Substitutions in a minibinder against an Aquincola DUF3617 protein

The target was a DUF3617 domain-containing protein from Aquincola, possibly just one domain of it: MKSFVTPALVALISWLAVGGAQAQTLSVKPGLWASASTTRLNGSNMPTLFDVNGAMTPEQRSSLTAAMSRLGLPAGSNLALHCQRSDSYRLPAPQALEGCQVKVSPTNATSGTIALSCSGKLQGSGRGSYEVTGRTAARQQLSMEATSRGLPLKLEQSTVFKWLGDDCERLPAGIDPEMFAVEEADDSKR

The starting design was a 63-residue minibinder: MIFVVPANFKEDGVKKDLAFGSDGKVYIKNKDDEDTAVELKPDEYTFTKEQIKNLKRIVEIMK

Co-folded model of the target and the binder:
Amino acid sequence: MKSFVTPALVALISWLAVGGAQAQTLSVKPGLWASASTTRLNGSNMPTLFDVNGAMTPEQRSSLTAAMSRLGLPAGSNLALHCQRSDSYRLPAPQALEGCQVKVSPTNATSGTIALSCSGKLQGSGRGSYEVTGRTAARQQLSMEATSRGLPLKLEQSTVFKWLGDDCERLPAGIDPEMFAVEEADDSKR
Amino acid sequence: MIFVVPANFKEDGVKKDLAFGSDGKVYIKNKDDEDTAVELKPDEYTFTKEQIKNLKRIVEIMK
Repeated sequence: MKSFVTPALVALISWLAVGGAQAQTLSVKPGLWASASTTRLNGSNMPTLFDVNGAMTPEQRSSLTAAMSRLGLPAGSNLALHCQRSDSYRLPAPQALEGCQVKVSPTNATSGTIALSCSGKLQGSGRGSYEVTGRTAARQQLSMEATSRGLPLKLEQSTVFKWLGDDCERLPAGIDPEMFAVEEADDSKR
Repeated sequence: MIFVVPANFKEDGVKKDLAFGSDGKVYIKNKDDEDTAVELKPDEYTFTKEQIKNLKRIVEIMK
């Protein structure tokens, strides 16, 4: 059996985790959501789809950039599309790296903080915050400092989330359905 | 060893990921299928030397 190594950094940036003592359920509109994230690792931006020449034709790149700008999403960031089926999103502890624990501390019904503590292969801590606005927008920020076998890791991630519409099959103009997959939101059961 | 940048993009109806190895090479592969990884040549991407260096560090950390 072969296993892929799932990047721990990706798992830290989402509201994927289930079941903390301070879990929070956030009110969101069901439908199609976009997320646009920017990740810095040790002071340098992580590559995105925009850094791969063969991933998009020049025309596709131009159309996508214009669409992201029109939607208020940072252009050149890592875009993902999700279908949110229910009007609520549970924010349990994020999907953990092995040896990491996550605590969600709600500040109010729409916002809170995240604390991350790692004591396995990756040793260190992180902090984050999240906020949902009007059920149609959200922001999340995460910062983590850690080491592994003496190698430093400093992660900074900022993600913008936007509700795009009721219909998960109706992508906005400029976002090509032949190019982008729509994933189920993290609490999908199947 | 590879590090995968999650992506929700498709090519010919197949979901694809970017992947990076500790050898400093960049790959494109089918989502969740390491056996389909195909190396991208250096002129097929515009990553900076610093980005490549950081990707190598991530792969070492994730070992």

The site centered on the target's loop from M46 to N53, which offered both greasy side chains and backbone groups for hydrogen bonding. The binder's helix covered target L9, L41, M46 and P47, while its first two strands reached another target loop, P177 to E183. All structures and binding changes here were computed, not measured. Each candidate was compared with the baseline, the best design up to that point.

The first candidate combined K15T and E60Q. Binder K15 had packed against target A181 and formed a salt bridge with E183, while E60 grazed target L151. With the pair, the binder's predicted hold was about the same, and neither was kept. T15 only brushed A181, Q60 brushed R149 and L151, and binder N8 lost its backbone hydrogen bond to A181. The salt bridge seemed dispensable, perhaps because water competes for exposed charges.

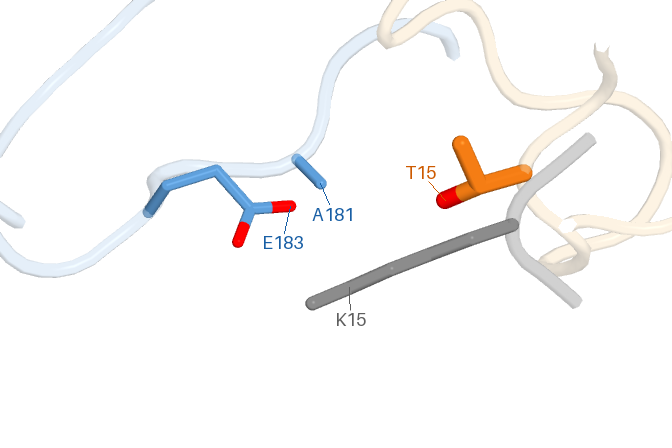
K15T near target A181 and E183, with the old side chain in gray, the new one in orange and target residues in blue. Here and below, any dashes link polar atoms that lie close in one sampled model; the description keeps to bonds found in a majority of the models.

Y45N replaced a binder loop tyrosine that lightly touched target D51, V52 and N53. The prediction classed it as affinity-reducing, and it was dropped. No reliable pose emerged. The ring may have supported this loop in a way that a small, polar asparagine could not.

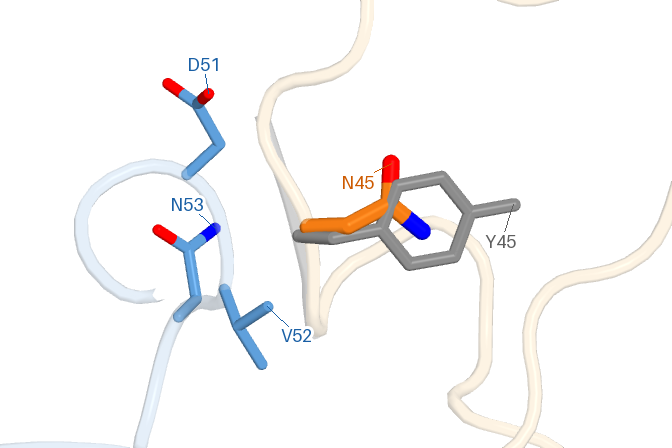
Y45N beside target D51, V52 and N53.

Next came F3L with I61W. Binder F3 had rested on target P7 and M46, and I61 on S148 and L153. Placed in the baseline, the pair shifted predicted binding unfavorably and was discarded. The complex could not be placed with confidence, so either the lost ring at 3 or the added bulk at 61 could have been responsible.

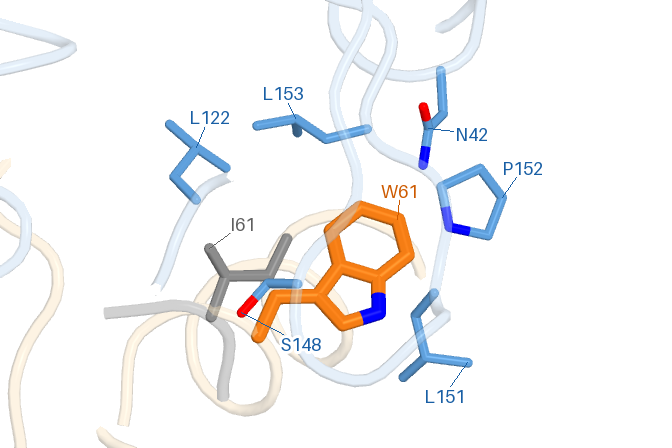
I61W among target residues including S148, L151, P152 and L153.

P6A changed a proline in the binder's first strand that packed against target V10 and hydrogen-bonded through its backbone to N78. Against the baseline, it likely tied on modelled binding, and proline stayed. Alanine preserved the N78 bond but lost the V10 packing, and binder N8 let go of A80 and A181. Proline's rigid ring was apparently not essential.

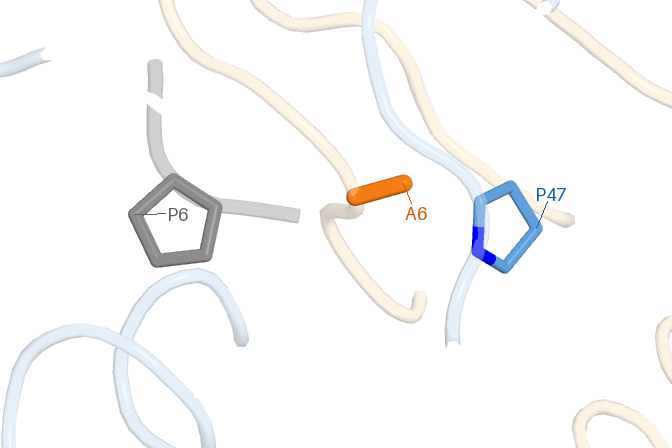
P6A near target P47, with the old binder laid onto the new pose.

E44H altered a binder loop residue whose backbone paired with that of target N53. It appeared to impair predicted binding and was not retained. The pose became uncertain. Histidine has the same backbone groups as glutamate, so the known contact did not explain the loss.

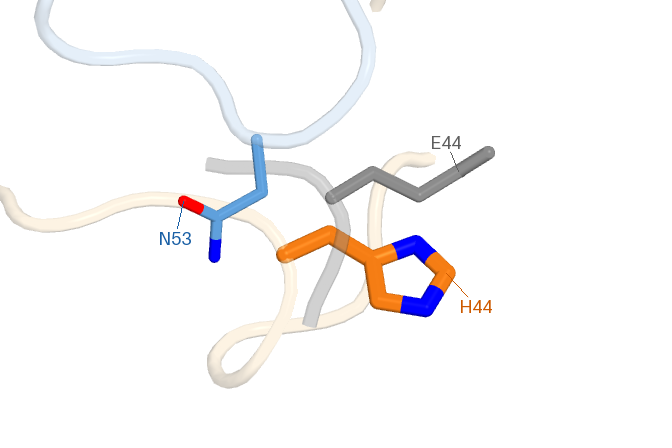
E44H next to target N53.

D33W put a large aromatic at a binder loop position with no steady target contact. The computed hold on the target was essentially unchanged, and the baseline stood. Tryptophan found no lasting partner either, so its extra surface presumably went unused.

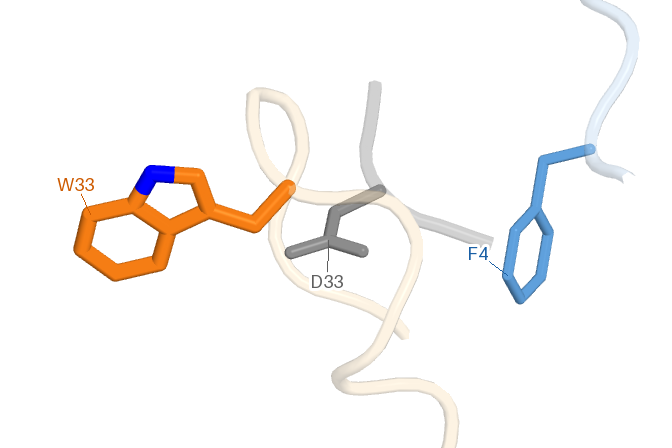
D33W with target F4.

F20L changed a phenylalanine in the binder's second strand that lay against target P47. It was classified as lowering predicted affinity and set aside. There was no dependable pose to inspect. Aromatic faces stack well on proline rings, and leucine may have lost that fit or weakened the binder's own core.

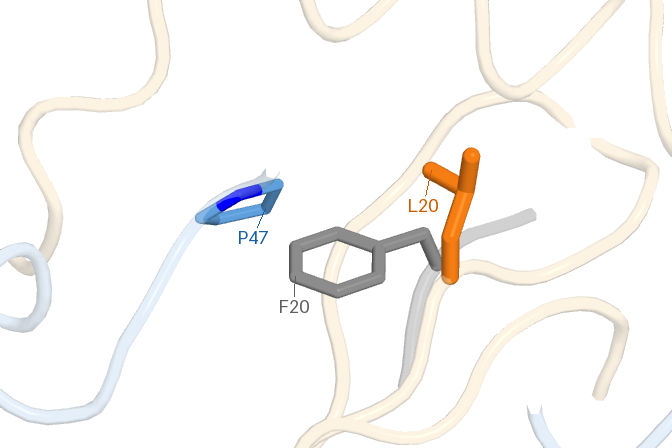
F20L beside target P47.

Another candidate paired D32V with E60I. Binder D32 had no consistent target contact, and E60 only skimmed L151. Introduced into the baseline, they moved computed binding in an unfavorable direction and were left behind. No trustworthy pose resulted, and the sparse original contacts did not reveal why, or which substitution mattered.

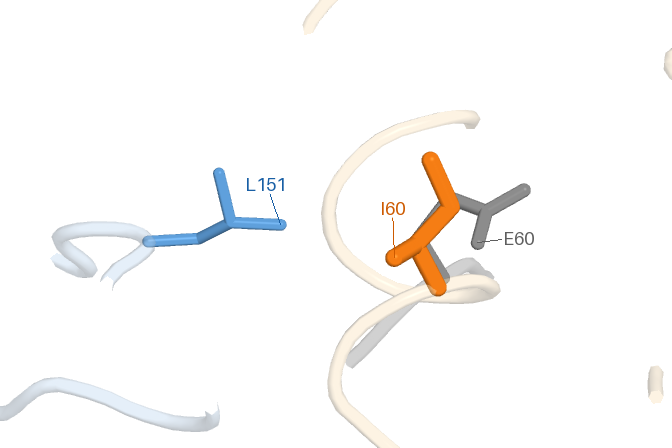
E60I near target L151.

D35S removed a charge from a binder loop position that had no stable contact with the target. In the prediction it roughly matched the baseline and was not adopted. Serine also made no steady contact. Elsewhere, binder Q51 gained packing on target N45, while L55 lost M46 and N8 lost its bond to A181, changes that may have offset one another.

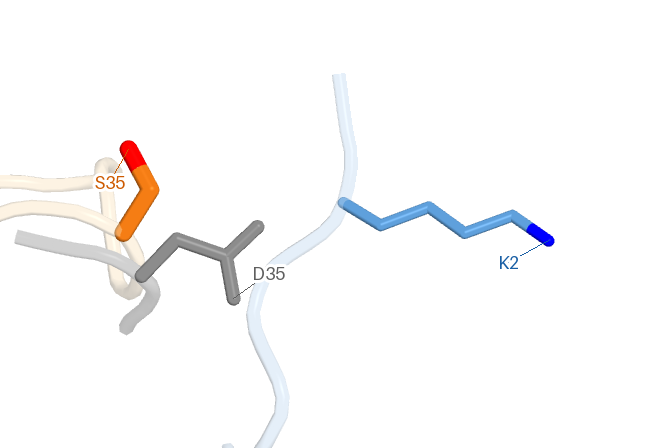
D35S with target K2.

G24N added a side chain in the binder's third strand, where glycine had made no steady target contact. It appeared to improve modelled binding and became part of the baseline. Asparagine had no persistent contact either, so the interface did not explain the gain. It might have steadied the binder's fold.

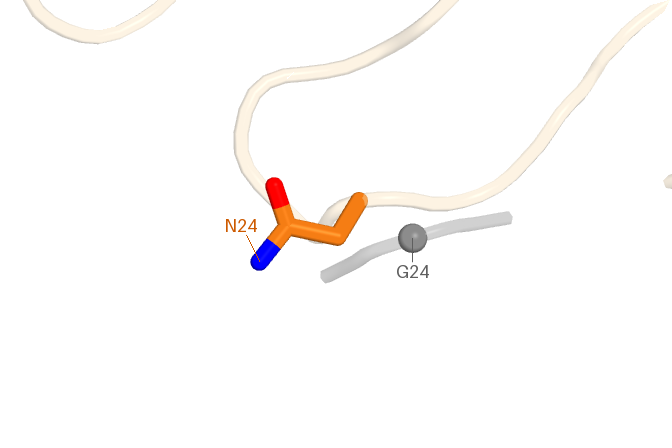
G24N, with no target residue close enough to be drawn.

F47L replaced a binder loop phenylalanine that had packed on target P47, D51 and V52. With leucine there, the predicted hold loosened, so F47 remained. The model offered no convincing pose. Leucine is hydrophobic too, which suggested that the ring's size or flat shape mattered.

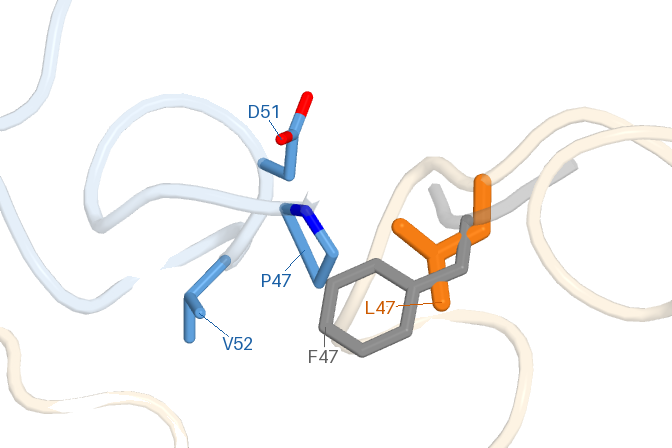
F47L facing target P47, D51 and V52.

P6L and D35E were then tried together. In this baseline, binder P6 packed on target N78, and D35 had no steady contact. The pair was classed as strongly affinity-enhancing in the prediction, and both were carried forward. L6 packed on target P47 and hydrogen-bonded through its backbone to N78, while E35 found no regular partner. Binder A7 gained packing on L49, Y45 on V52 and E50 on S44; F3 lost P7, V5 lost T48, and N8 lost its bond to A181. Leucine's longer reach toward P47 was a plausible reason, and would fit the tie with short alanine, but neither substitution was tested alone.

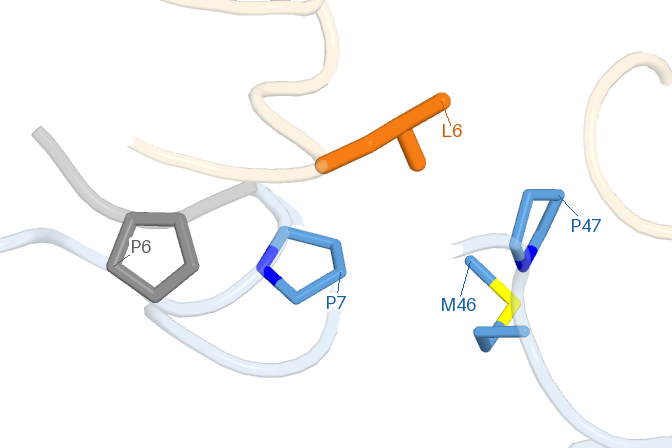
P6L near target P7, M46 and P47, with the old binder laid onto the new pose.

A7L and F47W enlarged two binder side chains: A7 had rested on target L49, and F47 on P47 and D51. Added to the baseline, they shifted predicted binding sharply for the worse and were rejected. L7 touched T48 and L49, and W47 retained the phenylalanine's partners, but binder L6 lost its N78 bond and Y45 lost V52. Extra bulk at either position may have pushed neighbors out of place.

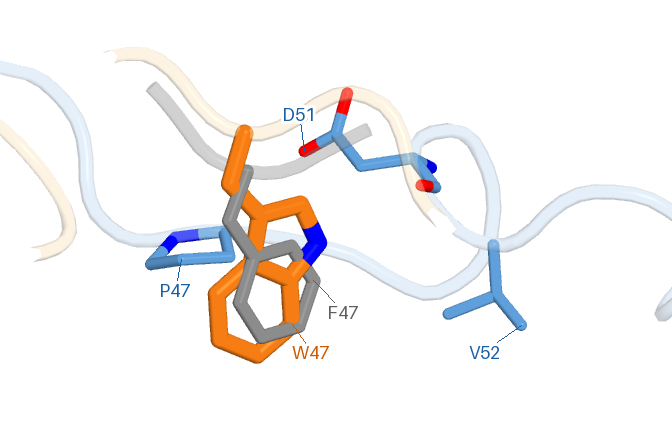
F47W against target P47, D51 and V52.

N30P came with T46S. Binder N30 had no steady target contact, while T46 bonded to the backbone of target D51 through both its own backbone and its hydroxyl. Against the baseline, this was a likely draw on computed binding, and neither was kept. P30 made no lasting contact, and S46 retained only the backbone pairing, suggesting that the hydroxyl's bond was expendable.

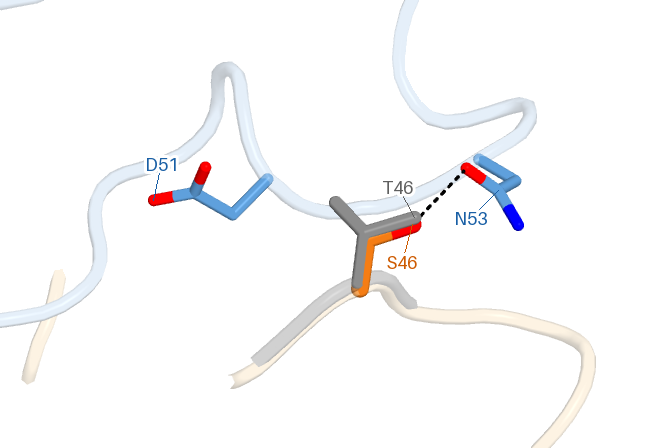
T46S beside target D51 and N53.

T46I and F47Q changed adjacent binder residues, the threonine bonded to target D51 and the ring lying on P47 and D51. They appeared to impair predicted binding severely and were not taken up. I46 kept only the backbone pairing, Q47 had no steady contact, and binder L55 and I58 both lost target M46. Since S46 had lost the same side-chain bond without evident cost, the missing ring was the likelier cause, though isoleucine could have contributed.

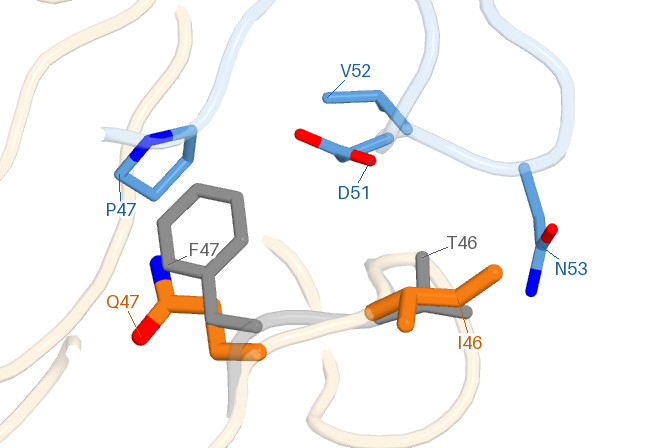
F47Q and T46I along target P47, D51, V52 and N53.

The best design carried P6L, G24N and D35E, with a confidently modelled interface and far better predicted binding than the start: MIFVVLANFKEDGVKKDLAFGSDNKVYIKNKDDEETAVELKPDEYTFTKEQIKNLKRIVEIMK

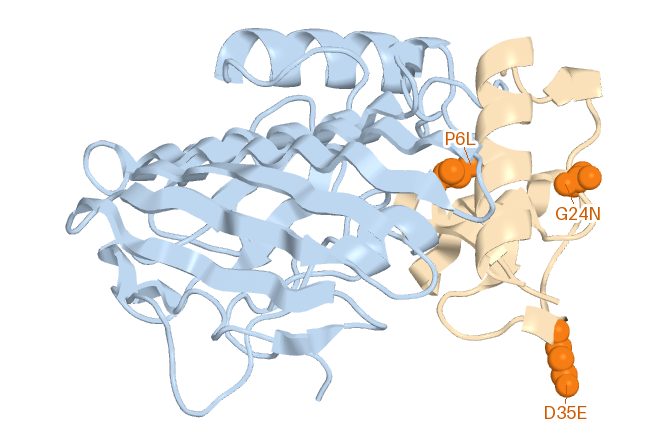
The whole final complex, with the target pale blue, the binder pale orange and side chains that differ from the start as orange spheres.

For this target, the predictions favor hydrophobic cover around P47, supplied by binder L6, F47 and L55, with I58 on target L9, L41 and M46 and I61 on S148 and L153. They favor phenylalanine at 47, since every candidate replacing it fared worse, and keeping Y45, F20 and E44. A small A7 and aromatic F9 suited target L49. The modelled polar contacts leaned on backbone: binder 43, 44 and 46 bonded to target N53 and D51, L6 to N78, K10 to M179, and the amide side chains of Q51 and N54 to the backbone of N45 and L41. The K15 salt bridge looked optional, and N24 and E35 belonged to the best design without steady contacts of their own. The predictions argue against stripping the rings at 20, 45 and 47, enlarging 7 and 47 together, or combining F3L with I61W or D32V with E60I.